Q: What surface does this 83-residue minibinder cover on its target, the PqqA binding protein?

Target: MTDILKINESIVPKFPKHVRFRFNKPRKEWVILAPERLVKMDPIAVEILQLVDGERTVKNIASELSEKFNAPLETILADVIEMLQDLSDKGFIEENG

Starting binder: PLFEELPEMAFFEIMQALNEGSLKNLEEFLKEIKSLFPERKKEIYNIVVNATEEIKAMFGPFFSPKTKELIKEIYELAERLFN

Predicted structure:
């Protein structure tokens, strides 16, 4: 059940309890922290992940980014889904029920 | 680096060492810190221990046997350098 999540525009993404999205102030970079893992996030991933709050749907996240960057919603939505799917497959993102 | 930033720096350097599976870079970092603050060894020792304990509290139930071994080595390294 928990190992197969298909990201779509309607789900509400969140970070699991064993995963932290933190700013490494000394190195000035955002990272995902998990057991035995530290993964640096590129600037595009950071924009998406800062909107992951367990309340916004994927569509809400994409809409905010579409407005912020003046980019087509359809394109942004596809990119958000792809990135969140990758992180979900790695265990860094789950659905808030 | 400012001394008050060391707790956060130590936390992330330890996490990176666990991610790497090696204490080599952590040891280099700690030797540099020892050189920069030679009169504050006890404070640095406590900073390293406290950061390690925070990481264990956060992720300890999920540590592999190898990571548990690395954690023991971090305490030994801190003892060797600062105690």

A: It covers target strands bearing R20, L33 and L38, loop residues H18, P35 and E36, and a helical stretch from K25 to R27. All structures and binding outcomes here are predicted, not measured. Each round changes the best binder so far, called the reference.

Q: What consequence does F to D at position 59 have for binding?

A: Predicted binding becomes much weaker. In the binder's third helix, F59 rests against target H18, L33, A34 and P35. With D there, no reliable pose emerges, plausibly because a small charged group cannot replace the ring's packing in this setting.

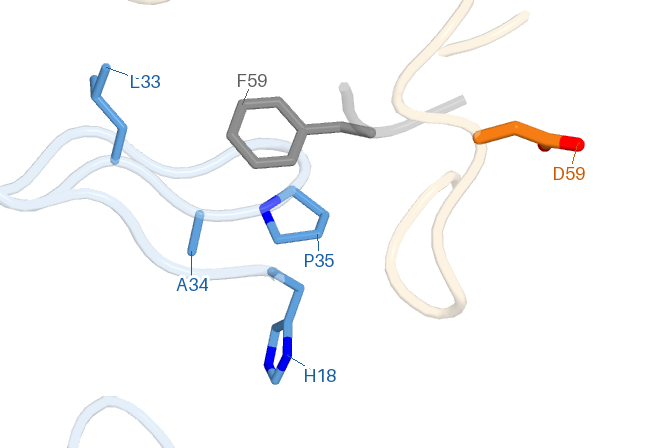
F (gray) to D (orange) at position 59, overlaid on the reference pose, with target H18, L33, A34 and P35 in blue. The close-ups each come from a single predicted structure, whose polar contacts are dashed; a bond that most other predictions lack is treated as absent in the text.

Q: Consider M to V at position 9, F to Y at 11 and Q to I at 16. Do they raise, lower or preserve binding?

A: They lower it sharply in the prediction. Binder M9 lies against target P26 and F11 against target L33, while Q16 grazes target L38. The variant cannot be placed with confidence, and no single change can be blamed.

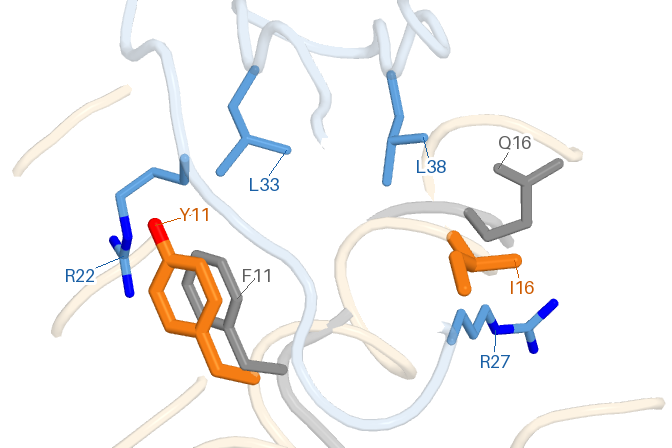
F to Y at position 11 and Q to I at 16, with target R22, R27, L33 and L38.

Q: Is N to S at position 19, with T to I at 52 and L to M at 77, a downgrade?

A: No, a predicted upgrade, and the new reference. Like N, binder S19 touches target R37 and L38 and hydrogen-bonds to the L38 backbone. Positions 52 and 77 make no lasting target contact before or after, so the contacts leave the gain unexplained.

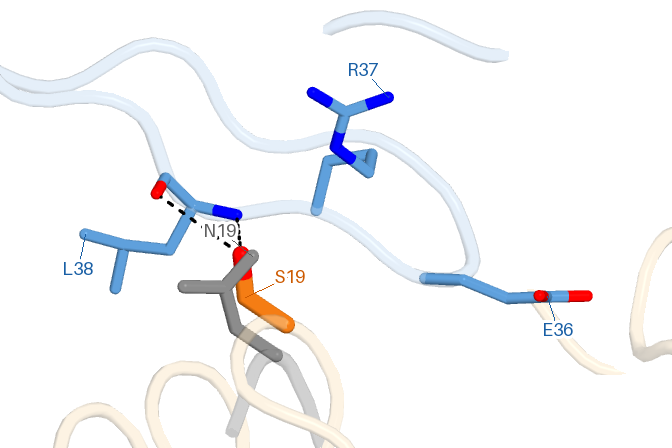
N to S at position 19, with target E36, R37 and L38.

Q: Do E to W at position 8, F to V at 59 and F to S at 62 do anything to binding?

A: Yes, they are predicted to weaken it greatly. Binder E8 hydrogen-bonds to the backbone of target K25, while binder F59 and F62 both cover target P35. The variant has no dependable pose; losing the rings and adding bulk at 8 could each contribute.

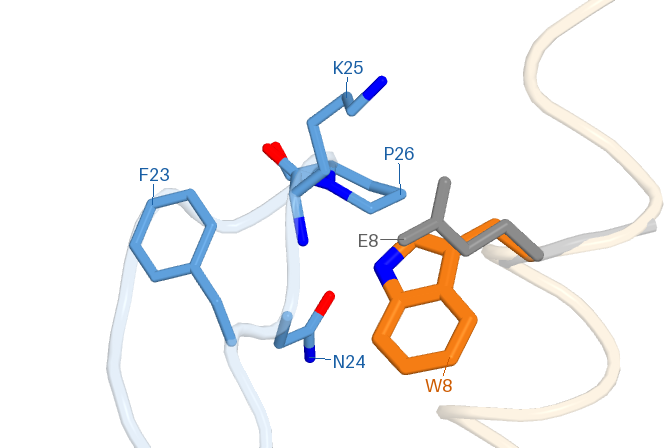
E to W at position 8, overlaid on the reference pose, with target F23 through P26.

Q: Do F to W at position 12, M to T at 58 and T to R at 67 leave affinity intact?

A: No, predicted affinity drops steeply. Binder F12 sits on target N24 and L33, M58 leans on target R20, and T67 hydrogen-bonds to target E36. R might seem a good partner for that acid, but the variant's placement is too uncertain to show any pairing.

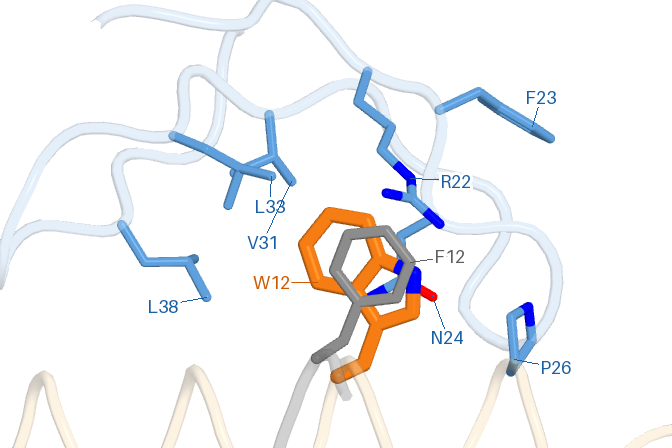
F to W at position 12, with target R22, N24, V31 and L33.

Q: What follows from P to K at position 38, F to Q at 59 and L to K at 70?

A: Decline, as modelled. Binder Q59 hydrogen-bonds to the backbone of target A34 and E36 but gives up the ring's contacts with target R20 and L33. That may be a poor trade, though the new lysines, which make no stable target contact, could also unsettle the binder's fold.

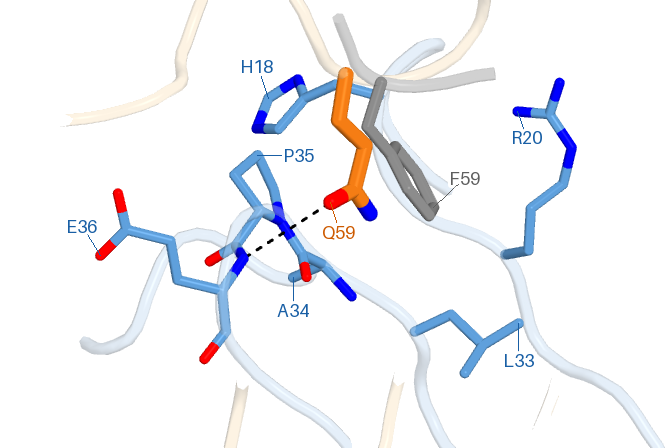
F to Q at position 59, with target R20 and L33 through E36.

Q: What does E to D at position 13 do to binding?

A: Predicted binding becomes stronger, and this is now the reference. Either acid forms a salt bridge with target R27, and binder F12 now also reaches target R22. The shorter side chain may let the first helix sit more snugly.

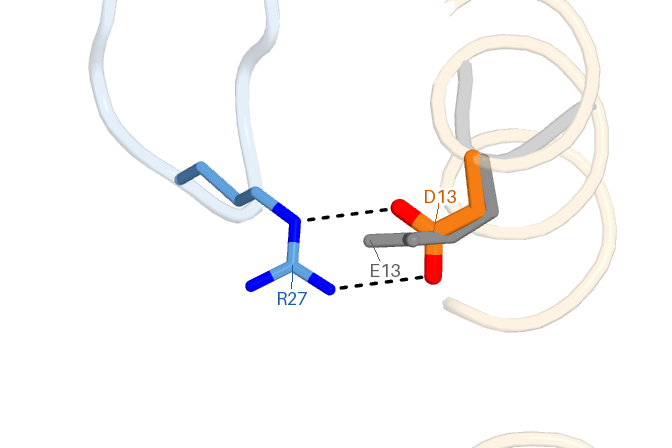
E to D at position 13, with target R27.

Q: Take A to V at position 10, I to L at 52 and M to Q at 58. Does binding rise, fall or hold?

A: It is predicted to fall a long way. Binder Q58 still lies against target R20 and adds a hydrogen bond to it, while positions 10 and 52 have no regular target contact. These contacts do not account for the loss.

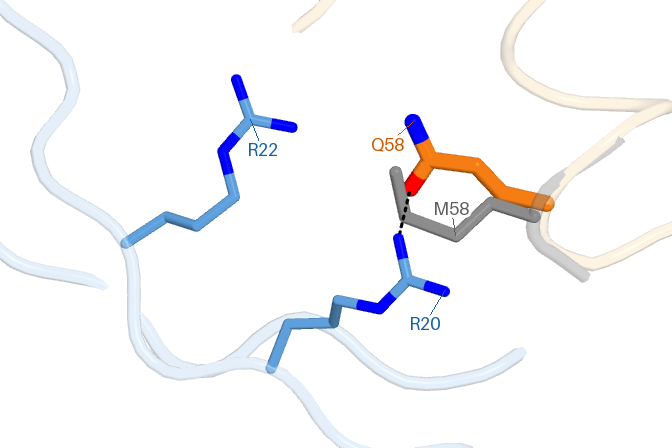
M to Q at position 58, with target R20 and R22.

Q: Should L to S at position 2, F to D at 59 and P to Q at 61 count as a downgrade?

A: No, a computed upgrade, and all three carry forward. Binder D59 leaves target L33 and A34, keeps P35 and forms a salt bridge with target R20. Binder Q61 newly brushes target H18, and position 2 stays off the interface. D59 alone fared badly in the first round, so its value seems to depend on the accompanying or earlier changes. Perhaps removing the nearby proline helps it reach R20.

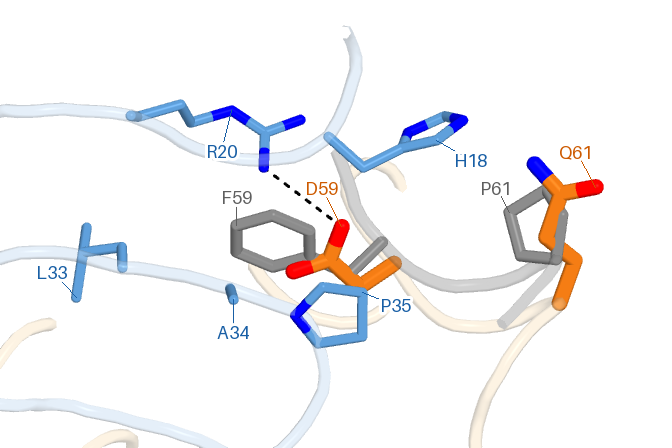
F to D at position 59 and P to Q at 61, with target H18, R20 and L33 through P35.

Q: Do F to D at position 11, F to H at 12 and F to R at 63 affect binding at all?

A: Yes, modelled binding weakens severely. Binder F11 and F12 share target L33, F12 also meets target R22, N24 and V31, and F63 rests on target E36. No convincing pose remains, probably because polar replacements suit the greasy patch around L33 poorly.

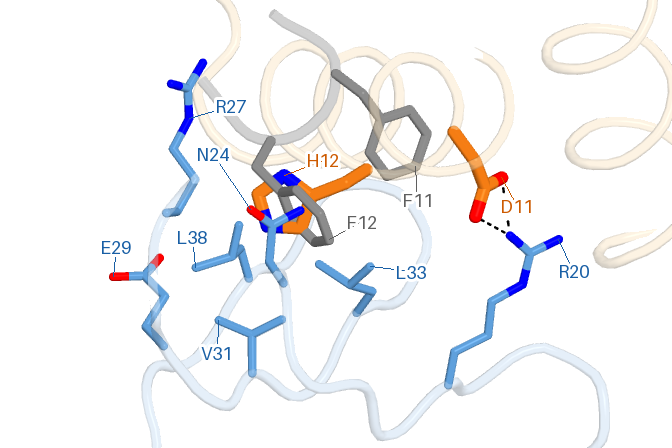
F to D at position 11 and F to H at 12, with target N24, V31 and L33.

Q: Is affinity intact after F to E at position 12, M to E at 15 and F to Y at 62?

A: No, expected affinity drops heavily. The binder shifts, and position 12 loses target N24, V31 and L33. Binder E15 stays on L33 and forms salt bridges with target R20 and R22, while Y62 keeps target H18 and P35. Binder E5 and E8 leave target P26. The new charge pairs apparently cannot repay the lost packing.

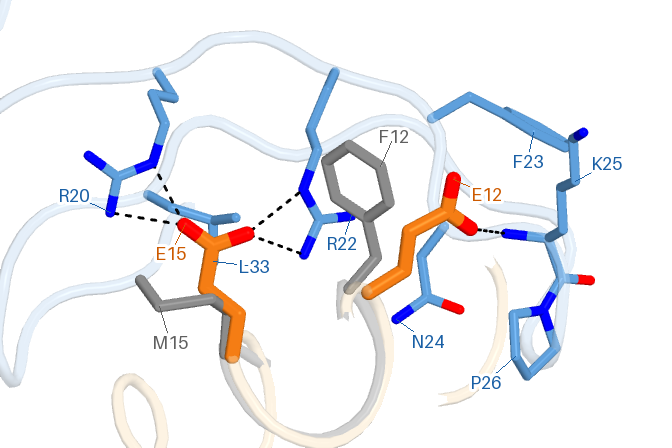
F to E at position 12 and M to E at 15, with the reference overlaid on the new pose, beside target R20, R22, K25 and L33.

Q: What verdict describes the effect of M to I at position 15?

A: Decline, and a large predicted one. Binder I15 keeps target L33 and adds L38, but binder S19 loses its packing on L38, D59 its salt bridge to target R20, and F62 its contact with target P35. Branching near the backbone may disturb the wider fit.

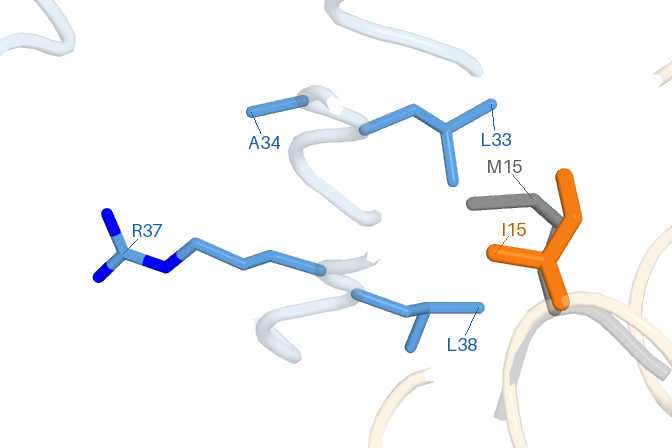
M to I at position 15, with target L33, A34, R37 and L38.

Q: What consequence does Q to E at position 16 have?

A: Essentially none for predicted binding, so the reference keeps Q. Glancing contacts with target L38 and K40 give way to a salt bridge with K40, whose benefit may be offset by the cost of shedding water.

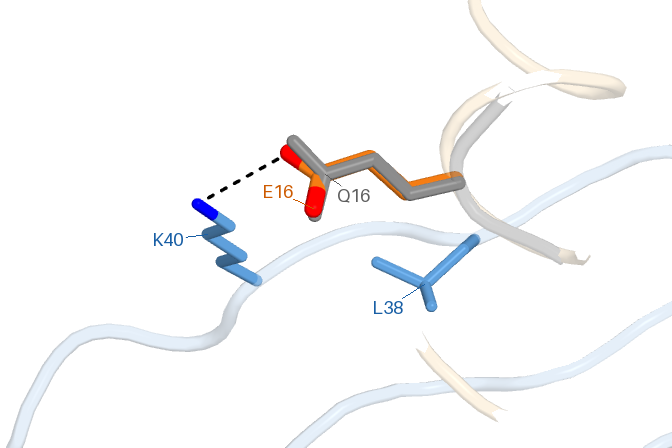
Q to E at position 16, with target L38 and K40.

Q: Consider M to L at position 58. Does it raise, lower or preserve binding?

A: It raises predicted binding, and L58 joins the reference. M lay against target R20, whereas L only skims target H18 and R20, so the contacts offer no clear reason. Leucine may help steady the third helix.

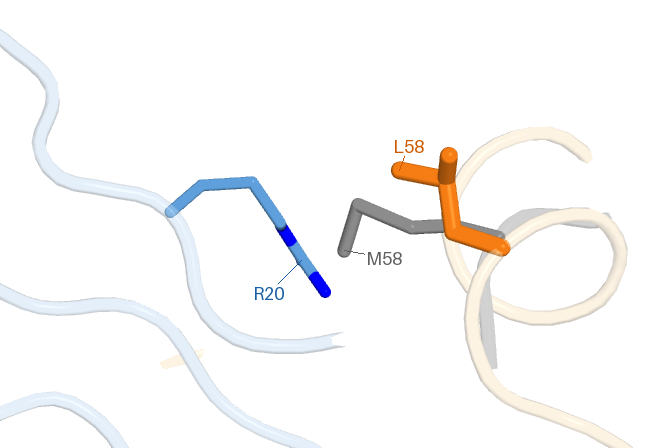
M to L at position 58, with target R20.

Q: Are F to L at position 11, D to E at 13 and S to P at 64 a downgrade?

A: Yes, a large predicted downgrade. Binder F11 covers target L33, D13 pairs with target R27, and S64 hydrogen-bonds to target E36 through backbone and side chain. Proline can donate neither bond, but with three changes and no trustworthy pose, the cause is uncertain.

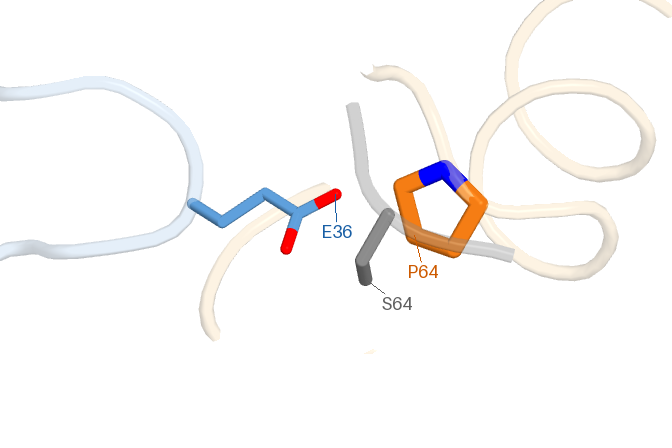
S to P at position 64, with target E36.

Q: Do F to Q at position 12, D to W at 13 and Q to W at 16 make any difference?

A: Yes, computed binding is far weaker. The changes remove the ring on target V31 and L33 and the acid facing target R27, and add bulk near target L38 and K40. Any of these might explain why the pose becomes unreliable.

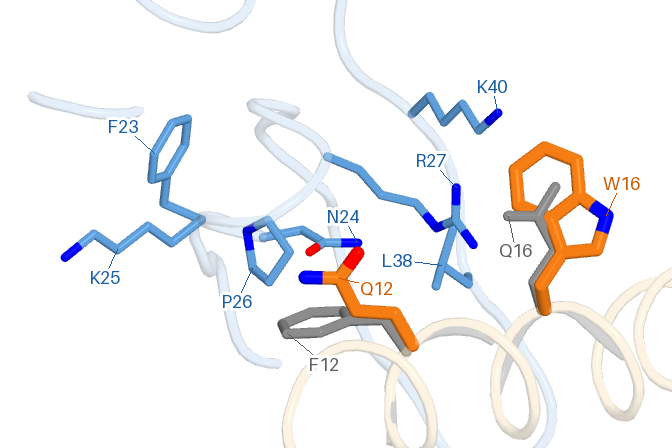
F to Q at position 12 and Q to W at 16, overlaid on the reference pose, with target N24, R27, L38 and K40.

Q: Does F to H at position 29 leave affinity intact?

A: No, predicted affinity plunges. F29, in the binder's second helix, only grazes target R27, yet H leaves no well-defined pose. The ring may support the binder's own fold.

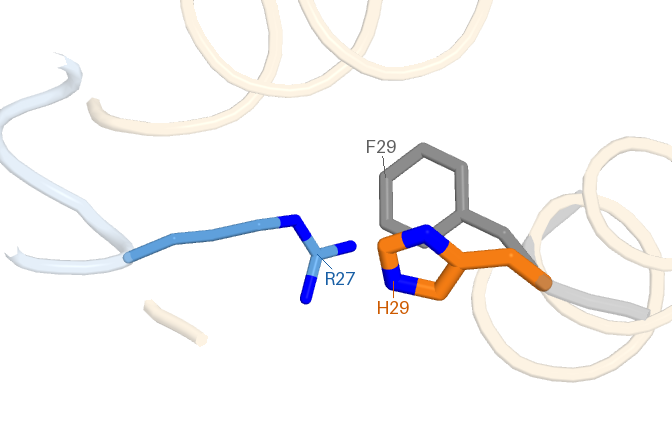
F to H at position 29, overlaid on the reference pose, with target R27.

Q: Which design is best overall?

A: The reference that gained L58, which also carries S2, D13, S19, I52, D59, Q61 and M77. It is predicted to bind far better than the start, with a confidently modelled interface.

Its sequence: PSFEELPEMAFFDIMQALSEGSLKNLEEFLKEIKSLFPERKKEIYNIVVNAIEEIKALDGQFFSPKTKELIKEIYEMAERLFN

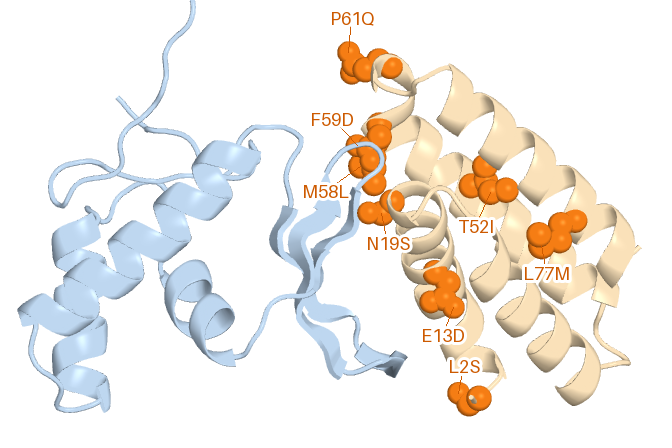
The final complex, with the target pale blue, the binder pale orange and side chains that differ from the start as orange spheres.

Q: What does this target want from a binder?

A: The predictions favor hydrophobic cover for target L33 from binder F11, F12 and M15, and a ring at binder position 62 against target H18 and P35. Around these, they favor binder S19 bonding to the target's L38 backbone, and binder S64 and T67 donating hydrogen bonds to target E36. Short acids at 13 and 59 suit target R27 and R20, though D59 is favored only alongside other changes. Leucine is preferred to methionine at 58.

They disfavor isoleucine at 15, histidine at 29 and every tested combination that replaces F11 or F12. An added salt bridge or hydrogen bond does not by itself promise better predicted binding, especially when hydrophobic packing is lost with it.